The target is a type II toxin-antitoxin system VapC family toxin from Neisseriaceae.

Target sequence: MRIAVDTNVLVRLLTNDHPEQVRMAVDAIRNAEQICVPTHVFCELVWVLSRTYEYGLDDIQKALESLIQLDGLIYAEDEVAAGMEQLRLGGDFADGINEYTGNIMGANQFVTFDKKAVTIMKKRHRNALYLKSDNKPKS

Starting binder sequence: MTPDEEFAYLYRKFSGPPPDPGMLLYIAAVQDAATAAGLTDAEERLRYIEAEMEAFIRLKNDPNNSPEARRFRRRFRRLLRR

All structures and binding effects here are computed rather than measured, and may be mistaken.

## Candidate 1: Y11->L

In the binder's first helix, Y11 hydrogen bonds to target N16 and the backbone of T15, and rests against N16, P19 and V22. With Y11->L, the candidate is expected to bind about as well as the starting design, which remains the parent. Leucine cannot form those hydrogen bonds and touches only N16, while binder L24 picks up target V26. The tyrosine's bonds appear dispensable here.

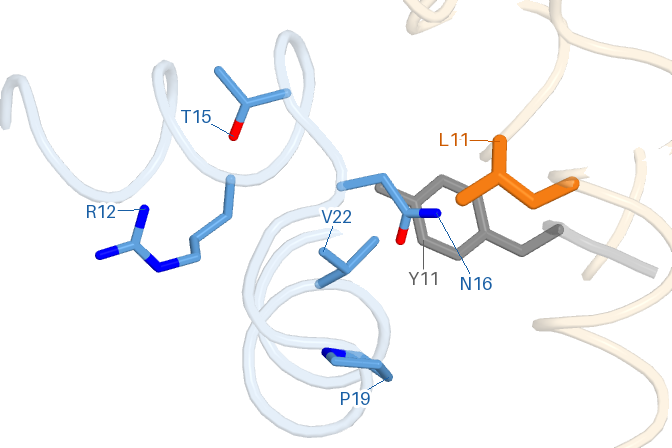
Y11->L near target T15, N16, P19 and V22, with the old side chain in gray, the new one in orange and target residues in blue. Throughout, dashed lines are the polar contacts of just the one model drawn; the discussion ignores those that don't recur across predictions.

## Candidate 2: K60->S and N61->L

Binder K60 ends the third helix and N61 follows it, both just grazing target Q69. Together, K60->S and N61->L are expected to give a much weaker binder. Neither new residue holds a steady contact with the target, but losing such faint contacts hardly explains so large a drop.

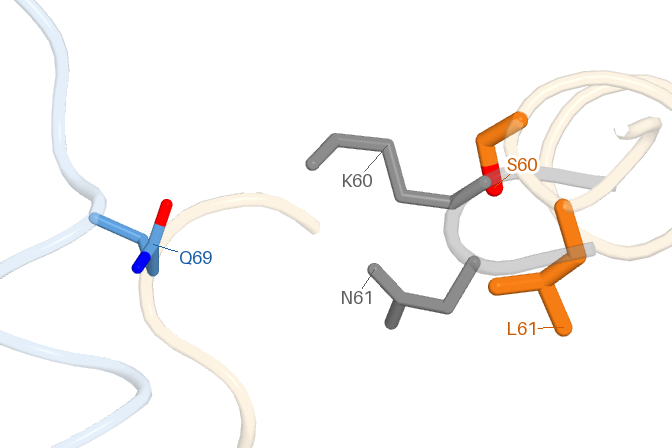
K60->S and N61->L, shown with target Q69.

## Candidate 3: D20->T, L24->R and A28->Y

Binder loop residue D20 brushes target S66, while in the second helix L24 lies against target L13 and A28 against R30. The candidate with D20->T, L24->R and A28->Y is expected to be a far weaker binder. It has no reliably modelled position on the target. Placing a charge against hydrophobic L13 is one plausible cause, though the mutations cannot be separated.

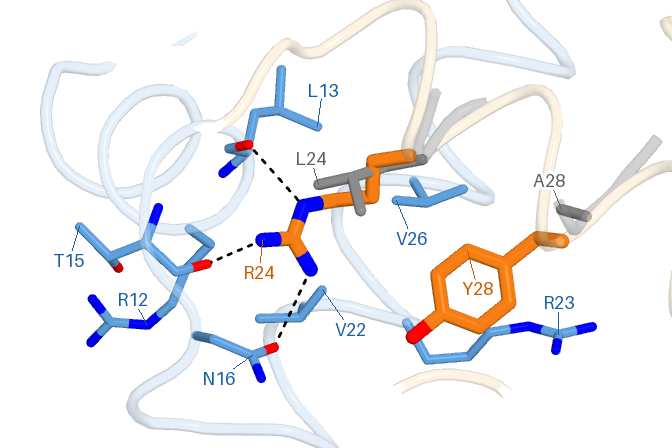
L24->R and A28->Y, with target residues including L13, V22, R23 and V26.

## Candidate 4: P3->L and D4->E

Near the binder's N-terminus, P3 and D4 make only glancing contact with target R23. A much weaker binder is expected from P3->L and D4->E. L3 still grazes R23, E4 brushes the like-charged target E20, and binder Y11 loses its hydrogen bond to target N16. The first helix may sit differently, but these small shifts leave the size of the loss unexplained.

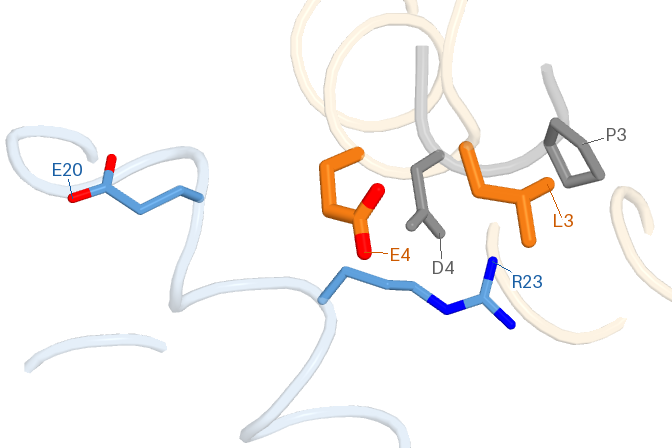
P3->L and D4->E beside target E20 and R23.

## Candidate 5: D4->E, L24->F and N65->D

This candidate pairs D4->E, at the edge of target R23, with L24->F, where the leucine meets target L13. It also carries N65->D, in a binder loop with no lasting target contact. It is expected to be a much weaker binder than the parent. F24 reaches target V22 and V26 as well as L13, but E4 sits clear of the target and binder Y11 again loses its bond to N16. Extra hydrophobic contact does not guarantee an improvement.

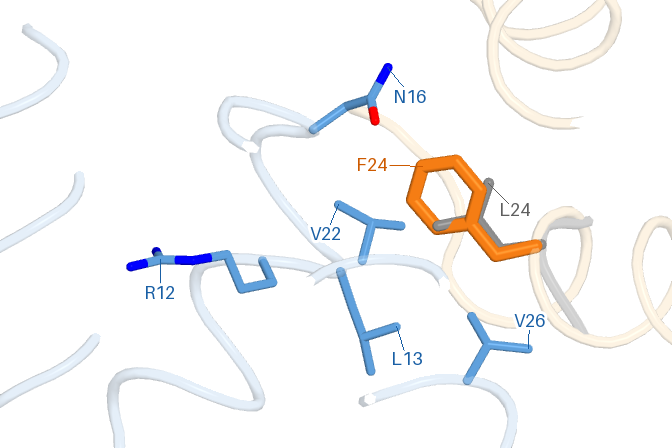
L24->F among target L13, V22 and V26.

## Candidate 6: P18->D

In the loop between the binder's first two helices, P18 nestles against target Y55, D59 and K62. P18->D alone is expected to make a far weaker binder. The aspartate forms a salt bridge with K62 but gives up Y55 and D59, and binder Y11 loses its hydrogen bonds. Proline probably supplies both a nonpolar surface and a stiff backbone, and a negative charge may be unwelcome near D59.

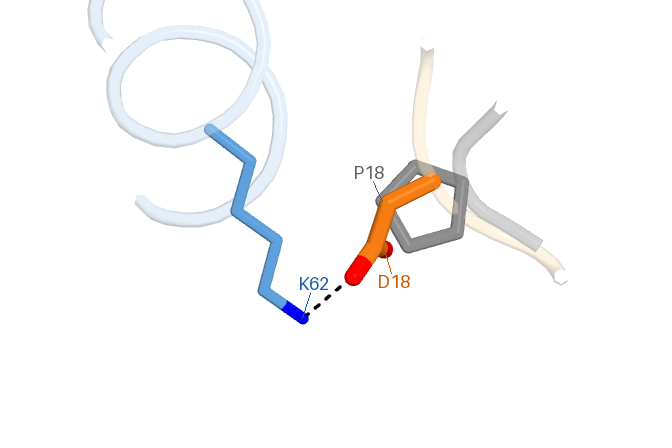
P18->D beside target K62, with the old binder laid onto the new pose.

## Candidate 7: L80->K

At the end of the binder's fourth helix, L80 lightly touches target R30. The L80->K candidate is expected to be a weaker binder, even though the lysine hydrogen bonds to the backbone of target D71. A positive charge so near R30 may cost more than that bond returns.

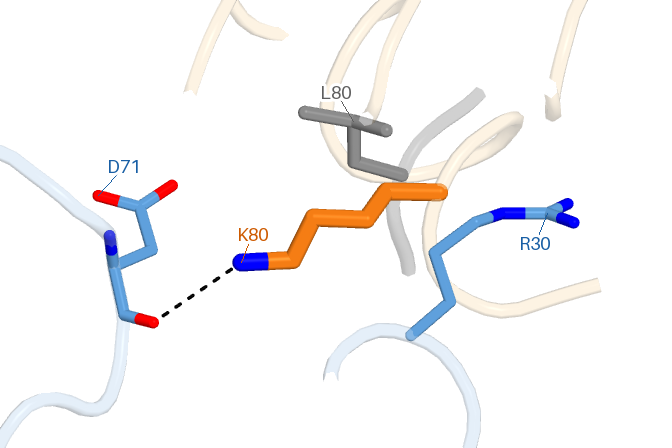
L80->K, shown with target R30 and D71.

## Candidate 8: F7->W, G22->N and L80->I

Binder F7 lies against target V22 and R23, G22 in the second helix skims target L70, and L80 skims R30. With F7->W, G22->N and L80->I, the design is expected to be a stronger binder, and it becomes the parent.

W7 extends the packing to target P19 and hydrogen bonds to its backbone, which phenylalanine cannot do. N22 rests on L70 and bonds to the backbone of target Q69 and D71. I80 packs against D71, and the backbone of binder L79 and I80 now bonds to R30. The gain may come from better anchoring at several separate places, so no single mutation can take the credit.

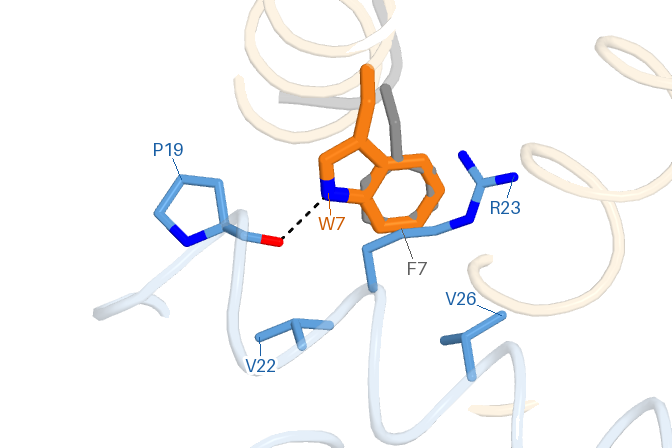
F7->W against target P19, V22, R23 and V26.

## Candidate 9: Q31->N

From the binder's second helix, Q31 hydrogen bonds to target R23. Shortening it with Q31->N is expected to yield a weaker binder. Asparagine keeps the amide but apparently cannot reach, and makes no steady contact. Binder W7 also loses its hold on target P19, suggesting that the glutamine helps seat the first helix.

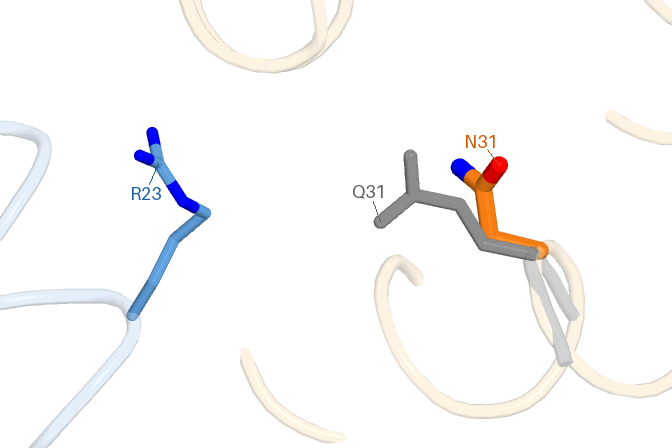
Q31->N near target R23.

## Candidate 10: A29->M

Binder A29, also in the second helix, is only just in contact with target R30. A29->M is expected to produce a much weaker binder. Methionine engages R30 no better, while binder N22 loses its hydrogen bonds to target Q69 and D71, and W7 its packing against target P19. The larger side chain may shift how the binder's helices sit.

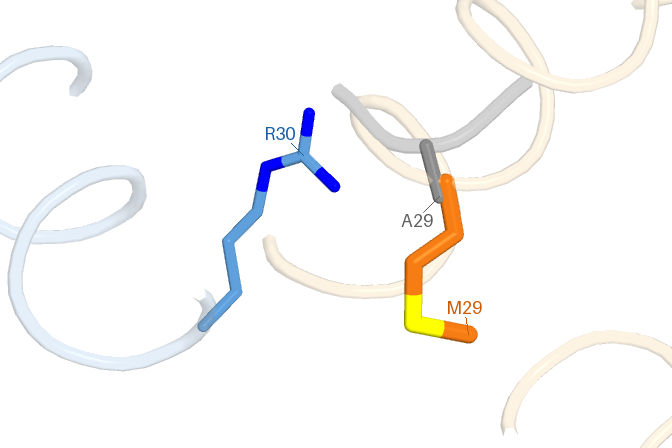
A29->M next to target R30.

## Candidate 11: P19->I, A28->F and R81->H

The binder's P19 lies against target L14, T15 and N16, and its A28 against R23 and R30. In the binder's tail, R81 forms a salt bridge with target D71 and bonds to the backbone of I29, A32 and D71. Combining P19->I, A28->F and R81->H is expected to give a weaker binder.

I19 keeps the proline's partners, and F28 spreads over target V22, R23 and V26 as binder W7 loses target P19 and V22. H81 still bonds to A32 and D71 but lacks the salt bridge and the link to I29. Crowding of W7, the shorter and mostly neutral histidine, or both could be responsible.

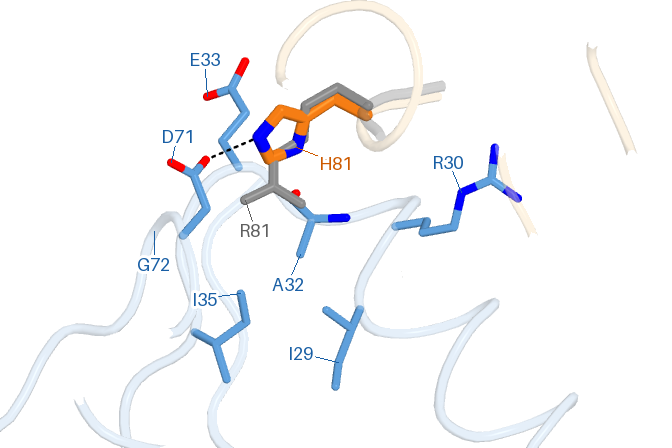
R81->H with target residues including I29, A32 and D71.

## Candidate 12: S15->G and P19->G

In the binder's first loop, S15 brushes target N16 and P19 covers L14, T15 and N16. After S15->G and P19->G, expected binding is essentially unchanged, and the parent stays. Unlike proline, G19 has a backbone NH, and it forms a hydrogen bond with the backbone of target L14. Lost packing, including binder P18 against target Y55, and a floppier loop may cancel that benefit.

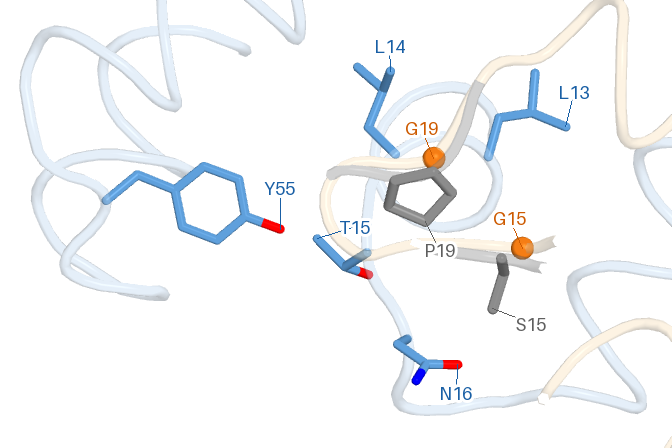
S15->G and P19->G near target L14, T15, N16 and Y55.

## Candidate 13: Q31->N and L79->I

Here Q31->N, at the binder residue that bonds to target R23, is joined by L79->I, at one whose backbone bonds to R30. The result is expected to be a weaker binder. I79 preserves the backbone bond, but N31 again misses R23 and binder W7 again lets go of target P19. This resembles Q31->N alone, which is probably enough to account for it.

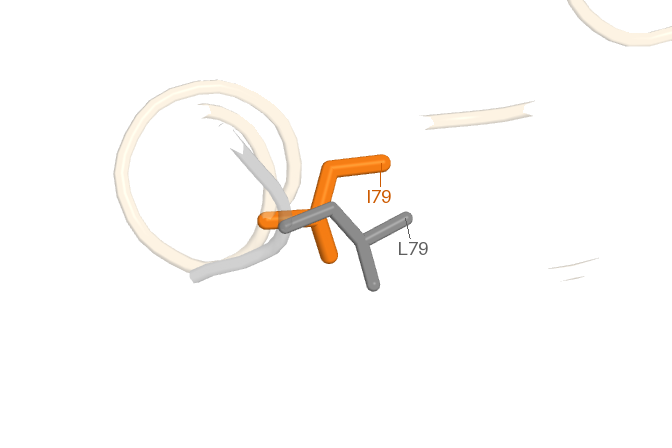
L79->I, with no target residue close enough to be drawn.

## Candidate 14: N61->D

Binder loop residue N61 sits at the fringe of target Q69. With N61->D, the candidate is expected to be neither a stronger nor a weaker binder, so the parent is kept. The similarly shaped aspartate grazes Q69 just as lightly, and its charge seems to matter little at this edge.

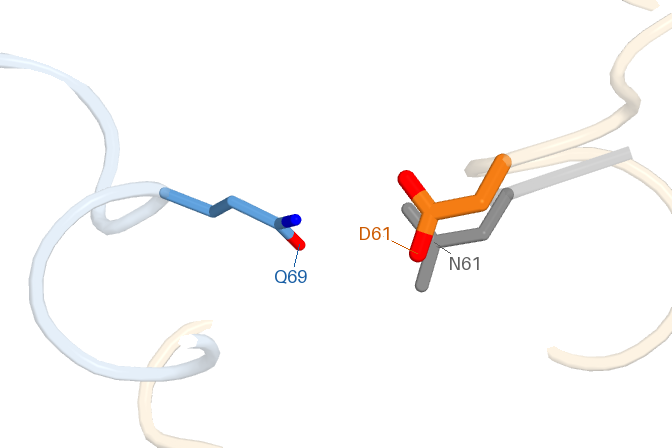
N61->D beside target Q69.

## Candidate 15: L79->V and I80->R

Binder L79 and I80 both bond to target R30 through their backbone, and I80 also leans on D71. A weaker binder is expected when L79->V and I80->R are made together. R80 adds a salt bridge and a hydrogen bond to D71, but binder N22 loses its bonds to Q69 and D71, and R81 its bond to target I29. The arginine may compete with partners D71 already has. The valine could contribute, though lysine at position 80 was also unfavorable.

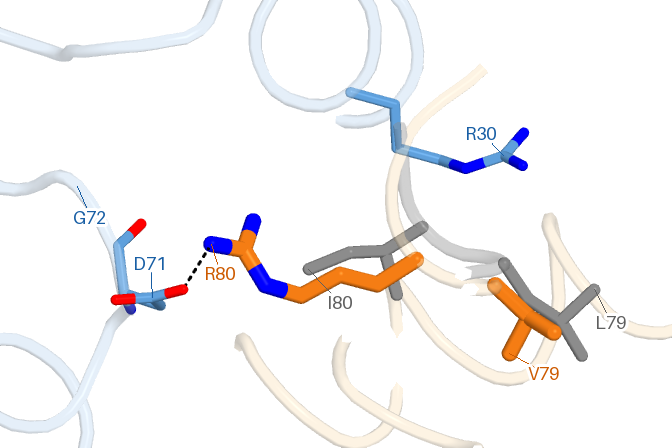
L79->V and I80->R near target R30, D71 and G72.

## Candidate 16: P17->E and P19->A

In the binder's first loop, P17 barely reaches target N16, while P19 lies along L14, T15 and N16. P17->E with P19->A is expected to make a stronger binder, and this candidate takes over as the parent.

E17 hydrogen bonds to target N16 and Y55 and packs against the tyrosine. A19 forms the backbone bond to L14 seen with glycine, while its methyl group keeps some packing there. Removing these prolines probably lets the loop fit more closely, with P18 still in place and back in contact with target D59. Their separate contributions are unknown.

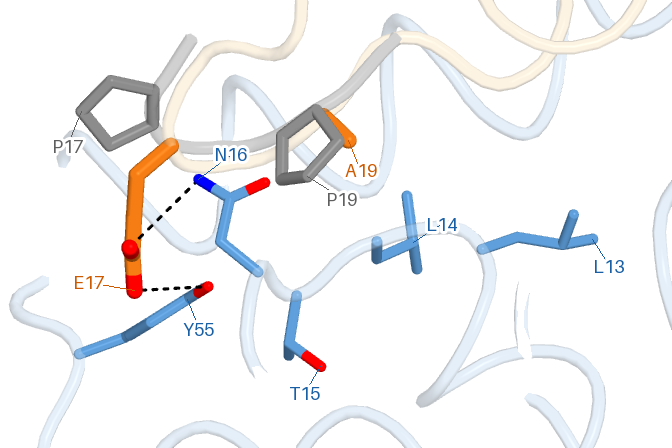
P17->E and P19->A with target L14, T15, N16 and Y55.

## Candidate 17: A29->T

Binder A29 still makes only slight contact with target R30. The A29->T candidate is expected to be a weaker binder. Threonine gains a hydrogen bond to R30, but the backbone of binder L79, I80 and R82 loses its bonds to that residue. Together with the methionine result, this suggests that position 29 has little room to spare.

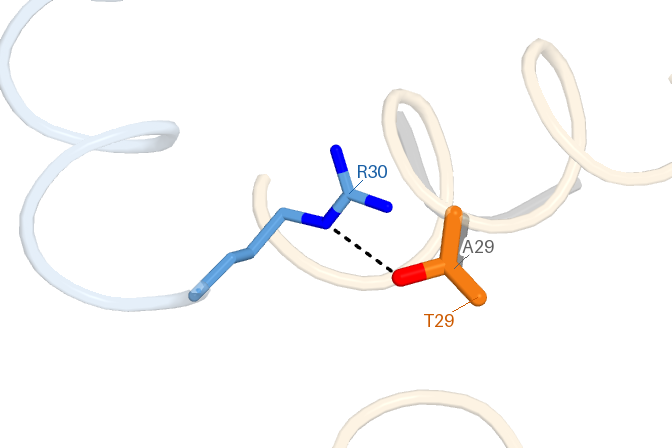
A29->T next to target R30.

## Candidate 18: Y11->L

In the current parent, binder Y11 bonds to target T15 and N16 and contacts N16, P19 and V22. Y11->L is now expected to give a stronger binder, and it is carried forward. L11 packs against target N16 and P19 without the hydrogen bonds, and binder W7 regains target P19 and adds V26. The smaller residue may let the tryptophan settle. The same mutation made no clear difference with F7 and the original loop, so its value depends on its surroundings.

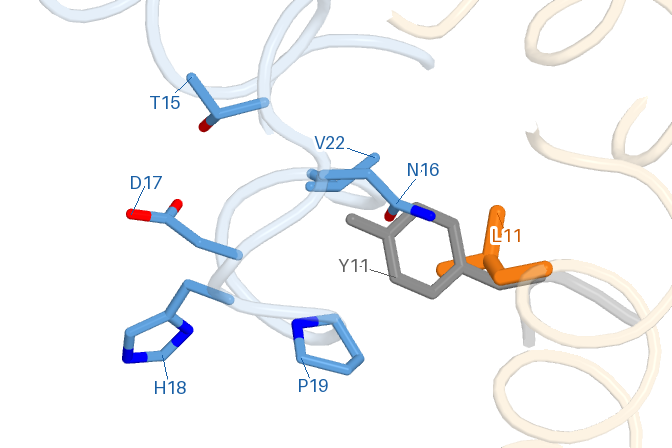
Y11->L among target T15, N16, P19 and V22.

## Candidate 19: D32->N

In the binder's second helix, D32 forms a salt bridge with target R30. Neutralizing it with D32->N is expected to leave a weaker binder. N32 merely brushes R23 and R30, and binder A28 loses contact with R30. Since the side chain barely changes shape, the negative charge is probably what suits this arginine-rich patch.

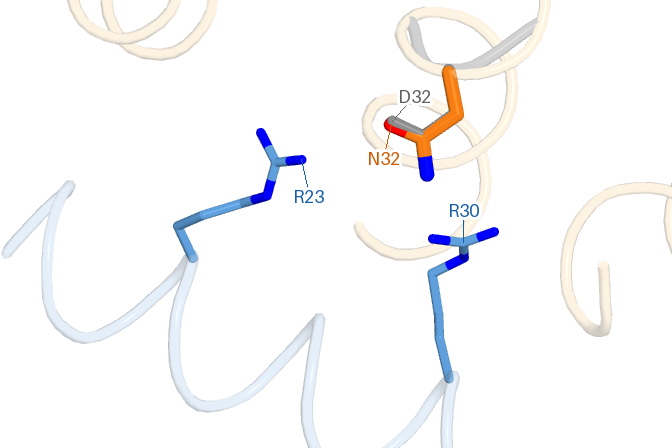
D32->N near target R23 and R30.

## The resulting design

The best design is candidate 18, which carries F7->W, Y11->L, P17->E, P19->A, G22->N and L80->I. It is expected to be a much stronger binder than the starting design, and its interface is modelled with confidence.

Final sequence: MTPDEEWAYLLRKFSGEPADPNMLLYIAAVQDAATAAGLTDAEERLRYIEAEMEAFIRLKNDPNNSPEARRFRRRFRRLIRR

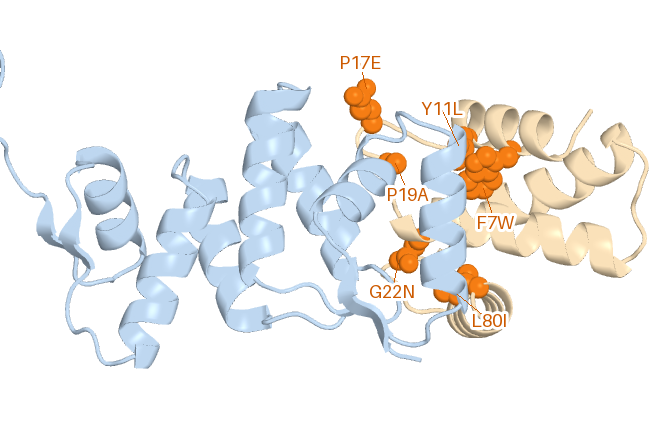
The final complex, with the target in pale blue, the binder in pale orange and the side chains that differ from the start as orange spheres.

## What the predictions favor

The predictions favor nonpolar cover for the target's helical surface. Binder W7 spans target P19, V22, R23 and V26, with leucine beside it at position 11. Binder P21, L24 and L25 cover target L13, L14, V26, I29 and L70. In the first loop, the preferred combination keeps P18 against target D59, K62 and A63, with E17 on Y55 and a small residue at position 19 bonding to the backbone of L14.

The favored polar side chains have the right reach and charge: binder Q31 for target R23, D32 for R30, N22 for the backbone of Q69 and D71, and R81 for D71. Uncharged I80 also rests on D71, while the binder's C-terminal backbone holds R30.

The predictions argue against replacing P18 with an acid, enlarging A29, shortening Q31, neutralizing D32 or putting a positive charge at position 80. Larger residues at 24 and 28 and changes near the N-terminus also fare poorly, though only tested in combinations. A new hydrogen bond or salt bridge is no reason to expect stronger binding when it displaces contacts the binder already has.